Nanobody design against a bacterial cupin type-2 domain-containing protein

The target, a cupin type-2 domain-containing protein: MTKNHFPAAEAETVDAGGGLTRKVGAYNDNLMCVEVSFETGTVAALHSHPHEQITYVVSGRFEFTVGEATYTVGPGDSLYKEPNIVHGATCLEAGVLIDMFTPHREDFL

The starting nanobody, numbered sequentially along its chain: EVQLVESGGGVVQPGGSLRLSCAASGFTIKSYVMYWYRQAAGIERELIARIAPRGLTKYVDSVKGRFTISRDNSENTMYLQMNSLRAEDTGLYYCAAGLARYSPSDDIDYWGQGTLVTVSS

The predicted pose of the binder on its target:
Amino acid sequence: MTKNHFPAAEAETVDAGGGLTRKVGAYNDNLMCVEVSFETGTVAALHSHPHEQITYVVSGRFEFTVGEATYTVGPGDSLYKEPNIVHGATCLEAGVLIDMFTPHREDFL
Amino acid sequence: EVQLVESGGGVVQPGGSLRLSCAASGFTIKSYVMYWYRQAAGIERELIARIAPRGLTKYVDSVKGRFTISRDNSENTMYLQMNSLRAEDTGLYYCAAGLARYSPSDDIDYWGQGTLVTVSS
Repeated sequence: MTKNHFPAAEAETVDAGGGLTRKVGAYNDNLMCVEVSFETGTVAALHSHPHEQITYVVSGRFEFTVGEATYTVGPGDSLYKEPNIVHGATCLEAGVLIDMFTPHREDFL
Repeated sequence: EVQLVESGGGVVQPGGSLRLSCAASGFTIKSYVMYWYRQAAGIERELIARIAPRGLTKYVDSVKGRFTISRDNSENTMYLQMNSLRAEDTGLYYCAAGLARYSPSDDIDYWGQGTLVTVSS
């Protein structure tokens, strides 16, 4: 039976390092939704990975680096990150992101 | 003080079984990817199995079907069940822990001291 409903009450808050926390939301082998919480001033260091990624801003304000460009983003904005593109972020005002990956992050499971 | 302490190593005949334990103190393993490495004489230390925080496992081909990694977050302990042991499984077995970070990595934050497994007739 395919699991279609991932209640927020069942999502465990997990330390993601560097002042970040995460909650894994809905996923299967190909897609994954992850809530990531940032405090003001937290830096997600530049990194890359083979996963394609969309980031959607739920709350707060962030400065993202994607490749050679930077973007200041707030609630409702989204970013697409192609496979292996270098990216990172600085949290300007504490908030929450939804990161969406394909394929899923095995290290979160 | 952070420690990983392996136990359960020993001498066993080919075809036998052993169960290794890795007890963590000074931190909780809940947010960590846990690993078993082994080191045979004259060979670099090799990763043989890993288990992610929620139980997803991966193994190298040489141990698939014979070894089972598991974790008990409530006991802050990881295990390796080794069945159908062979002479080539002889070596020093280390547990290791790496935080499951926002950026993907297999970086190791903590290493154990190792427990010796000898498979001989």

All structures and binding effects here are computed predictions, not measurements.

What does K30R+S103V do to the starting nanobody? Predicted affinity rises, and this design becomes the baseline. In CDR1, arginine keeps the salt bridge that lysine makes with target E12. In CDR3, serine rests against target H47, while valine reaches target A44 as well, although binder Y102 loses its own contact with H47. The extra nonpolar packing may explain the gain, but the two replacements are not tested separately.

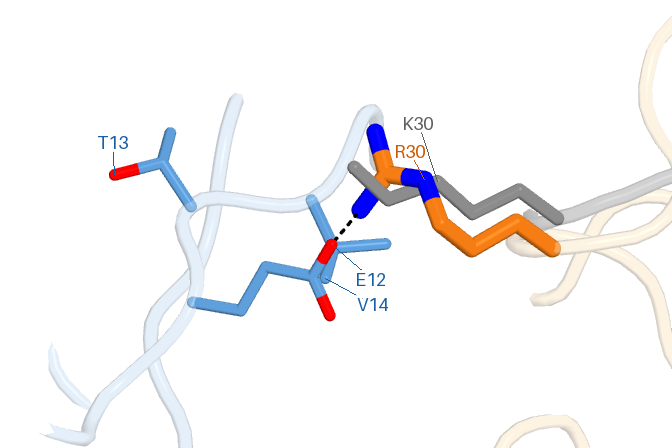
K30R, with the old side chain in gray, the new one in orange, and target E12, T13 and V14 in blue. Only one of the repeated predictions is pictured each time, with dashes for its possible hydrogen bonds; a bond that most other predictions lack is treated as absent in the text.

How does P53A+Y102F compare? It is predicted to bind worse. P53 in CDR2 only grazes the target, but Y102 in CDR3 nestles among target L20, V36, F38 and A44 and hydrogen bonds to target D99. Phenylalanine lacks the hydroxyl for that bond, a plausible cost, though the design yields no reliable pose to check.

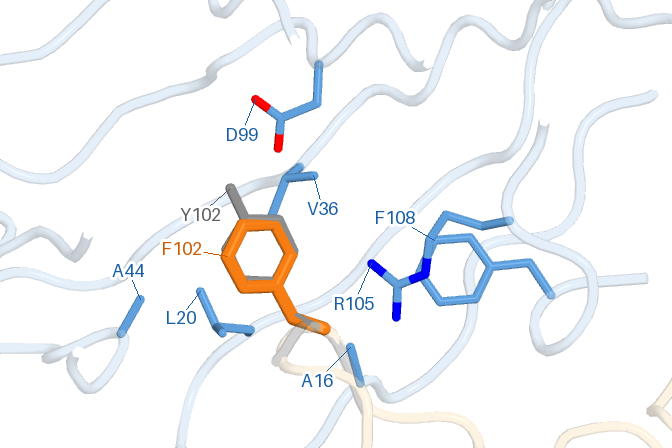
Y102F among target L20, V36, A44 and D99.

What about R101I+P104E, both in CDR3? The modelled interaction gets much weaker, with no dependable structure. In the baseline, R101 makes a backbone hydrogen bond to target R105, and P104 lies against target H49 and R105. Trading a rigid proline for a flexible, charged glutamate may unsettle the loop, and isoleucine could contribute too.

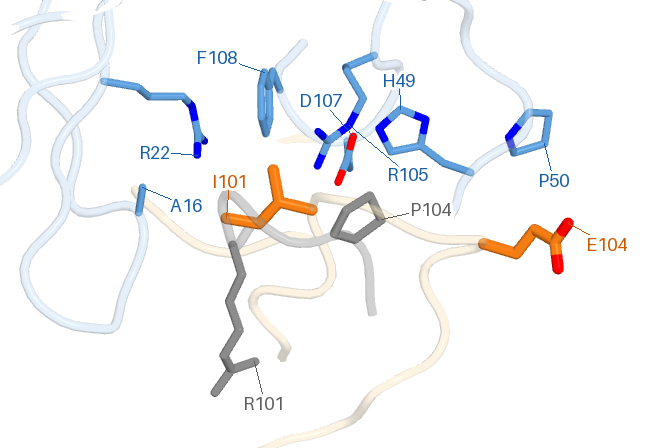
R101I+P104E laid onto the baseline pose, near target R22, H49 and R105.

Where does R54L+V103S lead? It underperforms in silico. In CDR2, leucine preserves arginine's packing with target V24 and L109 and its backbone bond to L109. Serine hydrogen bonds to target H47 but gives up target A44. Elsewhere, binder S31 and Y102 gain contacts, while binder R101 loses its bond to target R105. Since position 54 keeps its partners, losing valine seems the likelier cause.

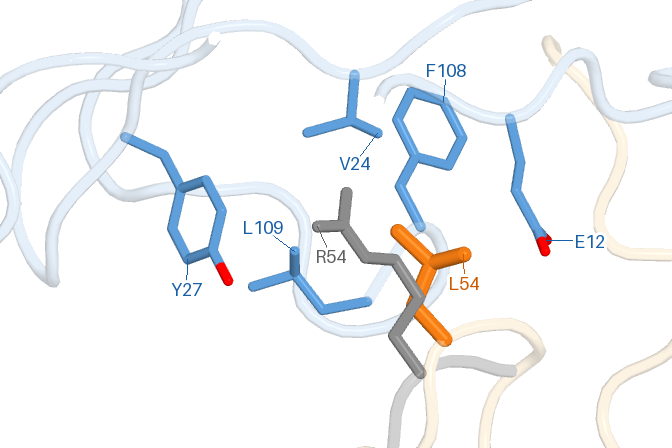
R54L beside target V24, Y27 and L109.

What happens with S31T+P53A? Predicted affinity falls. S31 in CDR1 only brushes target V14 and D15, and P53 sits loosely by target R22 and residues 107 to 109. These light contacts don't explain the result, and the new pose is uncertain. Both designs containing P53A fare worse, so proline may help shape CDR2.

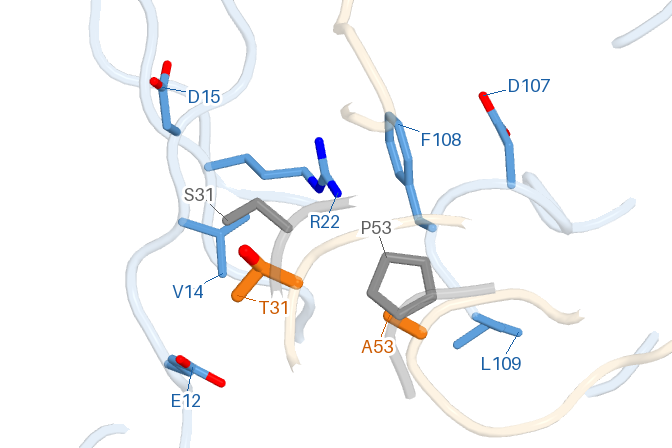
S31T+P53A with target V14, D15, R22 and F108.

How does S31V+R54E fare? It is predicted to bind far worse and cannot be placed reliably. Valine removes a hydroxyl near target D15, while glutamate reverses the charge of a residue lying against target V24 and L109. An acid may be unwelcome on that nonpolar patch, with target E106 and D107 nearby.

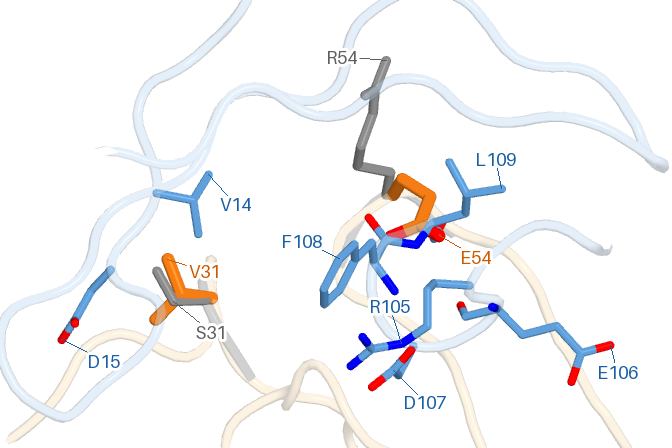
S31V+R54E overlaid on the baseline pose, with target D15, E106, D107 and L109.

What is the effect of L56Y+V103H? The modelled interaction gets weaker. Baseline L56 in CDR2 leans on target E106 and L109 and pairs its backbone with L109, while V103 fits against target A44 and H47. The bulkier, more polar rings may suit these spots less well, but no trustworthy pose shows which matters.

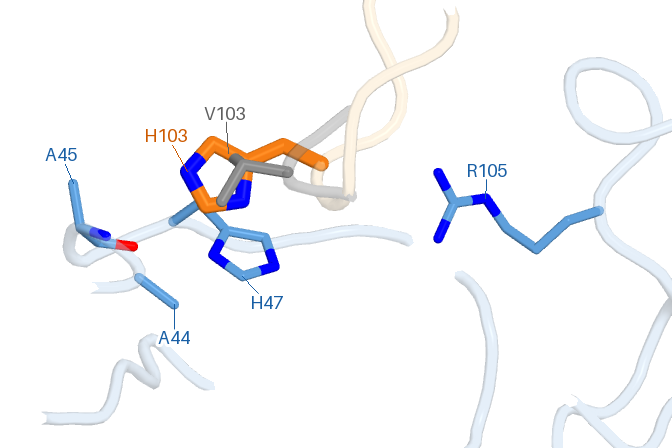
V103H next to target A44, A45 and H47.

And R54V+G55F, side by side in CDR2? Predicted affinity falls sharply, leaving the pose unresolved. Both original residues form backbone hydrogen bonds with target L109. Glycine allows backbone angles that phenylalanine resists, and valine branches close to the main chain, so either replacement could distort this pairing.

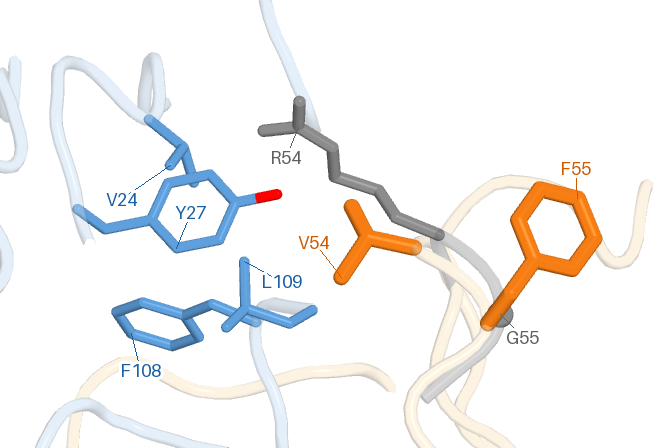
R54V+G55F laid onto the baseline pose, by target V24, F108 and L109.

What does V103G do alone? It underperforms by a wide margin in silico. Glycine has no side chain to meet target A44 and H47, and it may also loosen CDR3. No reliable structure separates those explanations, but the loss belongs to position 103.

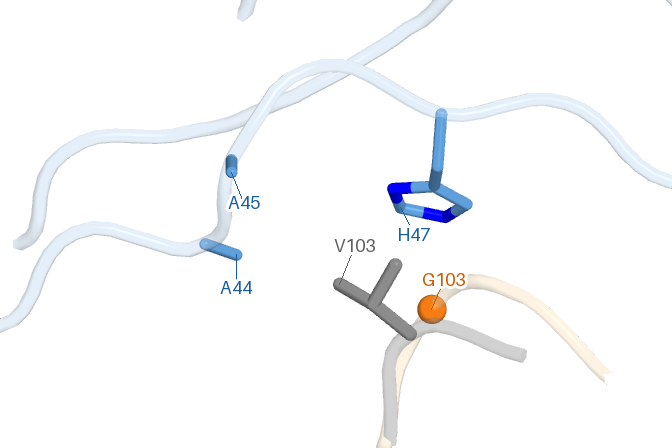
V103G with target A44, A45 and H47.

How about A52Y in CDR2? This design is predicted to bind worse. Alanine's methyl group tucks against target D107 and L109, where a tyrosine ring probably lacks room, although its placement is uncertain.

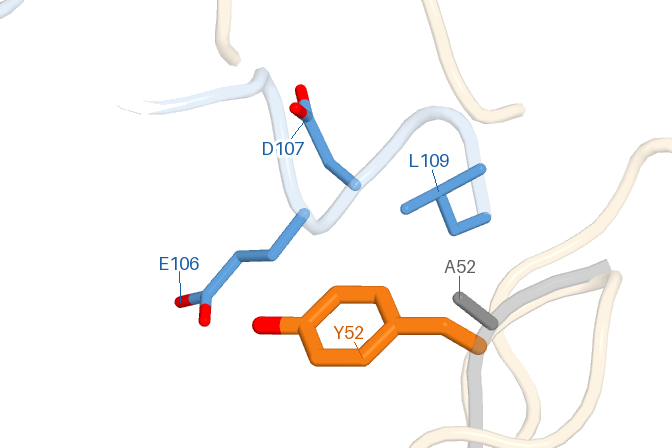
A52Y near target E106, D107 and L109.

What comes of R50N+R54V? The modelled interaction weakens greatly, with no clear pose. R50 in CDR2 only skims target E106, but asparagine removes a positive charge near that acid. R54V is now part of two large losses, suggesting that valine fits poorly against target V24 and L109, though neither design isolates it.

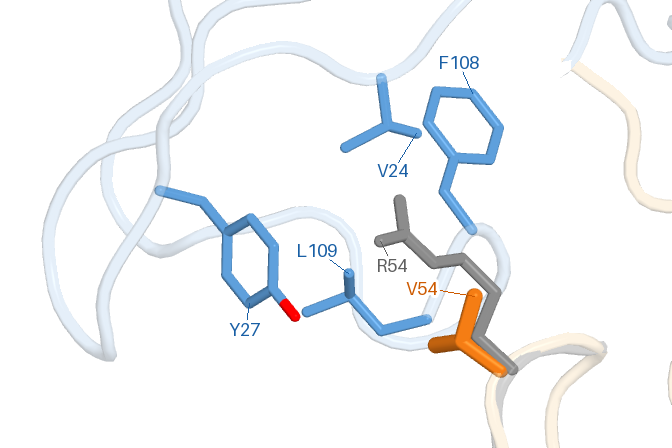
R54V overlaid on the baseline pose, beside target V24, Y27 and L109.

What does A52I bring? Predicted affinity drops steeply, and no convincing complex emerges. Like tyrosine, isoleucine adds bulk where alanine meets target D107 and L109. It costs more despite being smaller than tyrosine, perhaps because its branch next to the backbone cannot swing away.

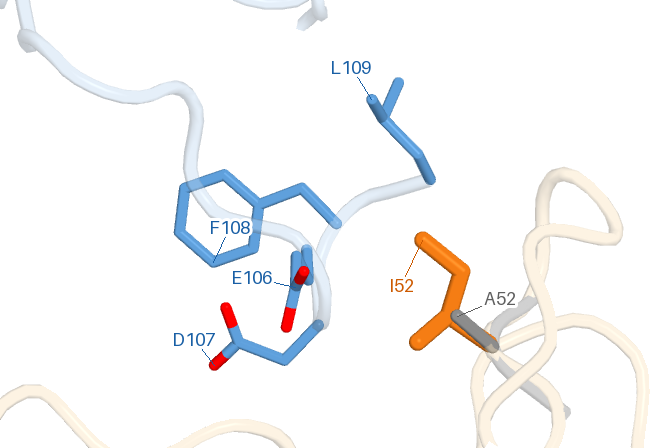
A52I laid onto the baseline pose, with target residues E106 to L109.

How does K58E+A100Y turn out? It is predicted to bind much worse. K58 in CDR2 forms a salt bridge with target E106, which glutamate would turn into repulsion. A100 in CDR3 bonds through its backbone to target R22, an approach that tyrosine might obstruct. Without a dependable pose, both explanations stay open.

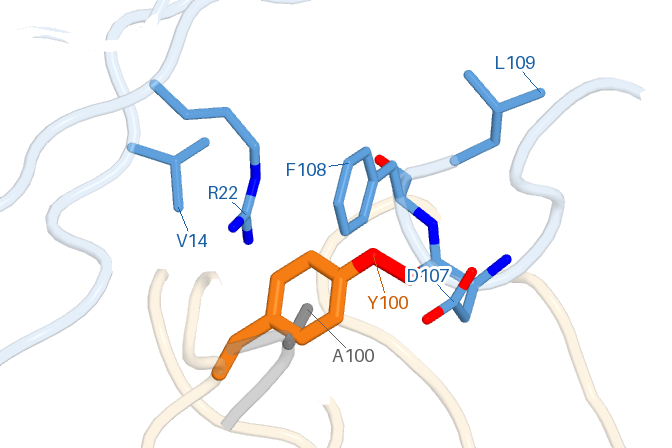
A100Y near target V14, R22 and F108.

What follows from R101F+Y102R? The design heavily underperforms in silico, and its binding geometry is unclear. In the baseline, both positions make backbone hydrogen bonds to target R105, and Y102 also pairs with the backbone of target A16. Arginine might seem a match for target D99, but the largely nonpolar pocket around it probably prefers an aromatic ring. Losing R101 may add to the cost.

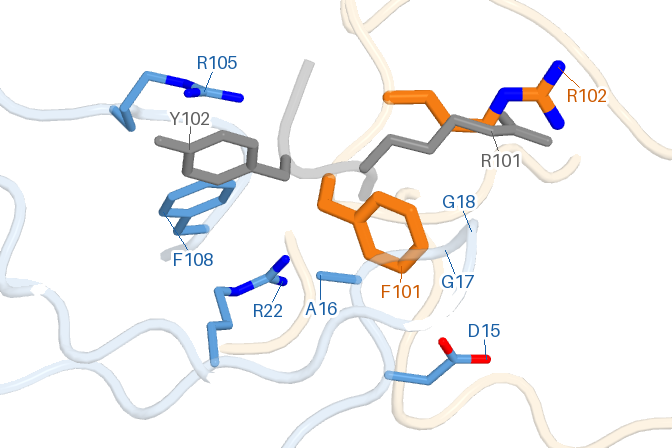
R101F+Y102R overlaid on the baseline pose, with target A16, R22 and R105.

What about A52G? Predicted affinity rises substantially, and this design becomes the baseline. Glycine gives up alanine's contact with target D107 and only just reaches target L109. However, binder P53 now rests on target F108, and binder S31 on target D15. Removing the methyl group seems to let the nanobody settle closer, which fits the losses with tyrosine and isoleucine.

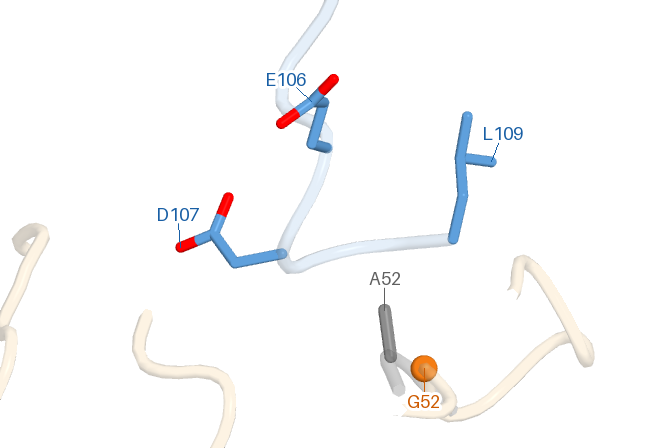
A52G beside target E106, D107 and L109.

How does R54L+G98K perform? It outperforms the baseline in silico, and both replacements are kept. Leucine retains arginine's contacts with target V24 and L109, including the backbone bond, while position 98 in CDR3 has no consistent target contact before or after. The contacts therefore don't explain the gain. Leucine may suit the nonpolar patch, or lysine may act indirectly through charge or loop shape.

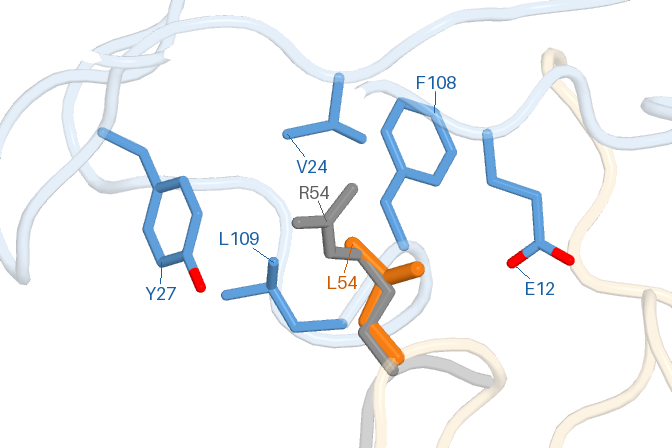
R54L with target V24, Y27, F108 and L109.

The best design overall carries K30R+A52G+R54L+G98K+S103V. It is predicted to bind far better than the start, and its interface is modelled with confidence.

Its sequence: EVQLVESGGGVVQPGGSLRLSCAASGFTIRSYVMYWYRQAAGIERELIARIGPLGLTKYVDSVKGRFTISRDNSENTMYLQMNSLRAEDTGLYYCAAKLARYVPSDDIDYWGQGTLVTVSS

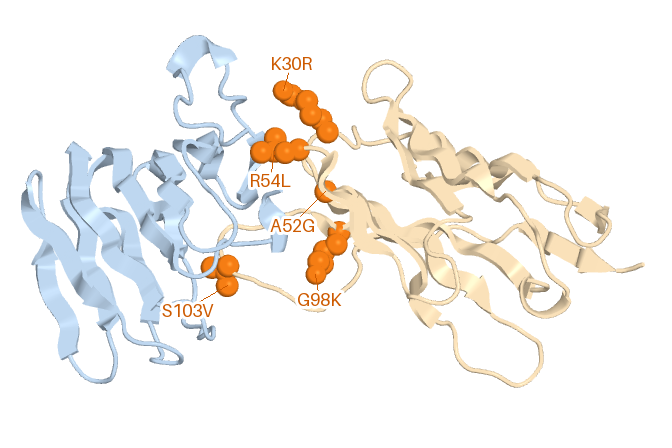
The final complex, with the target in pale blue, the binder in pale orange, and side chains that differ from the start as orange spheres.

The predictions favor a binder that holds this target in two main places. In CDR3, they favor tyrosine at 102, with its ring among target L20, V36 and A44 and a hydrogen bond to target D99. Beside it go a compact nonpolar valine at 103, against target A44 and H47, and proline at 104, against target H47, H49 and R105. Binder positions 100 and 101 add backbone bonds to target R22 and R105.

In CDR2, they favor glycine at 52, proline at 53 against target F108, and a leucine, glycine, leucine stretch at 54 to 56 whose backbone bonds to target L109. Positive side chains at binder positions 30 and 58 complement target E12 and E106.

The clearest things to avoid in these models are bulk at binder position 52 and glycine at 103. Paired replacements also argue, less directly, against acids at 54, 58 or 104, valine at 54, aromatic rings at 55 or 56, and giving up the tyrosine at 102.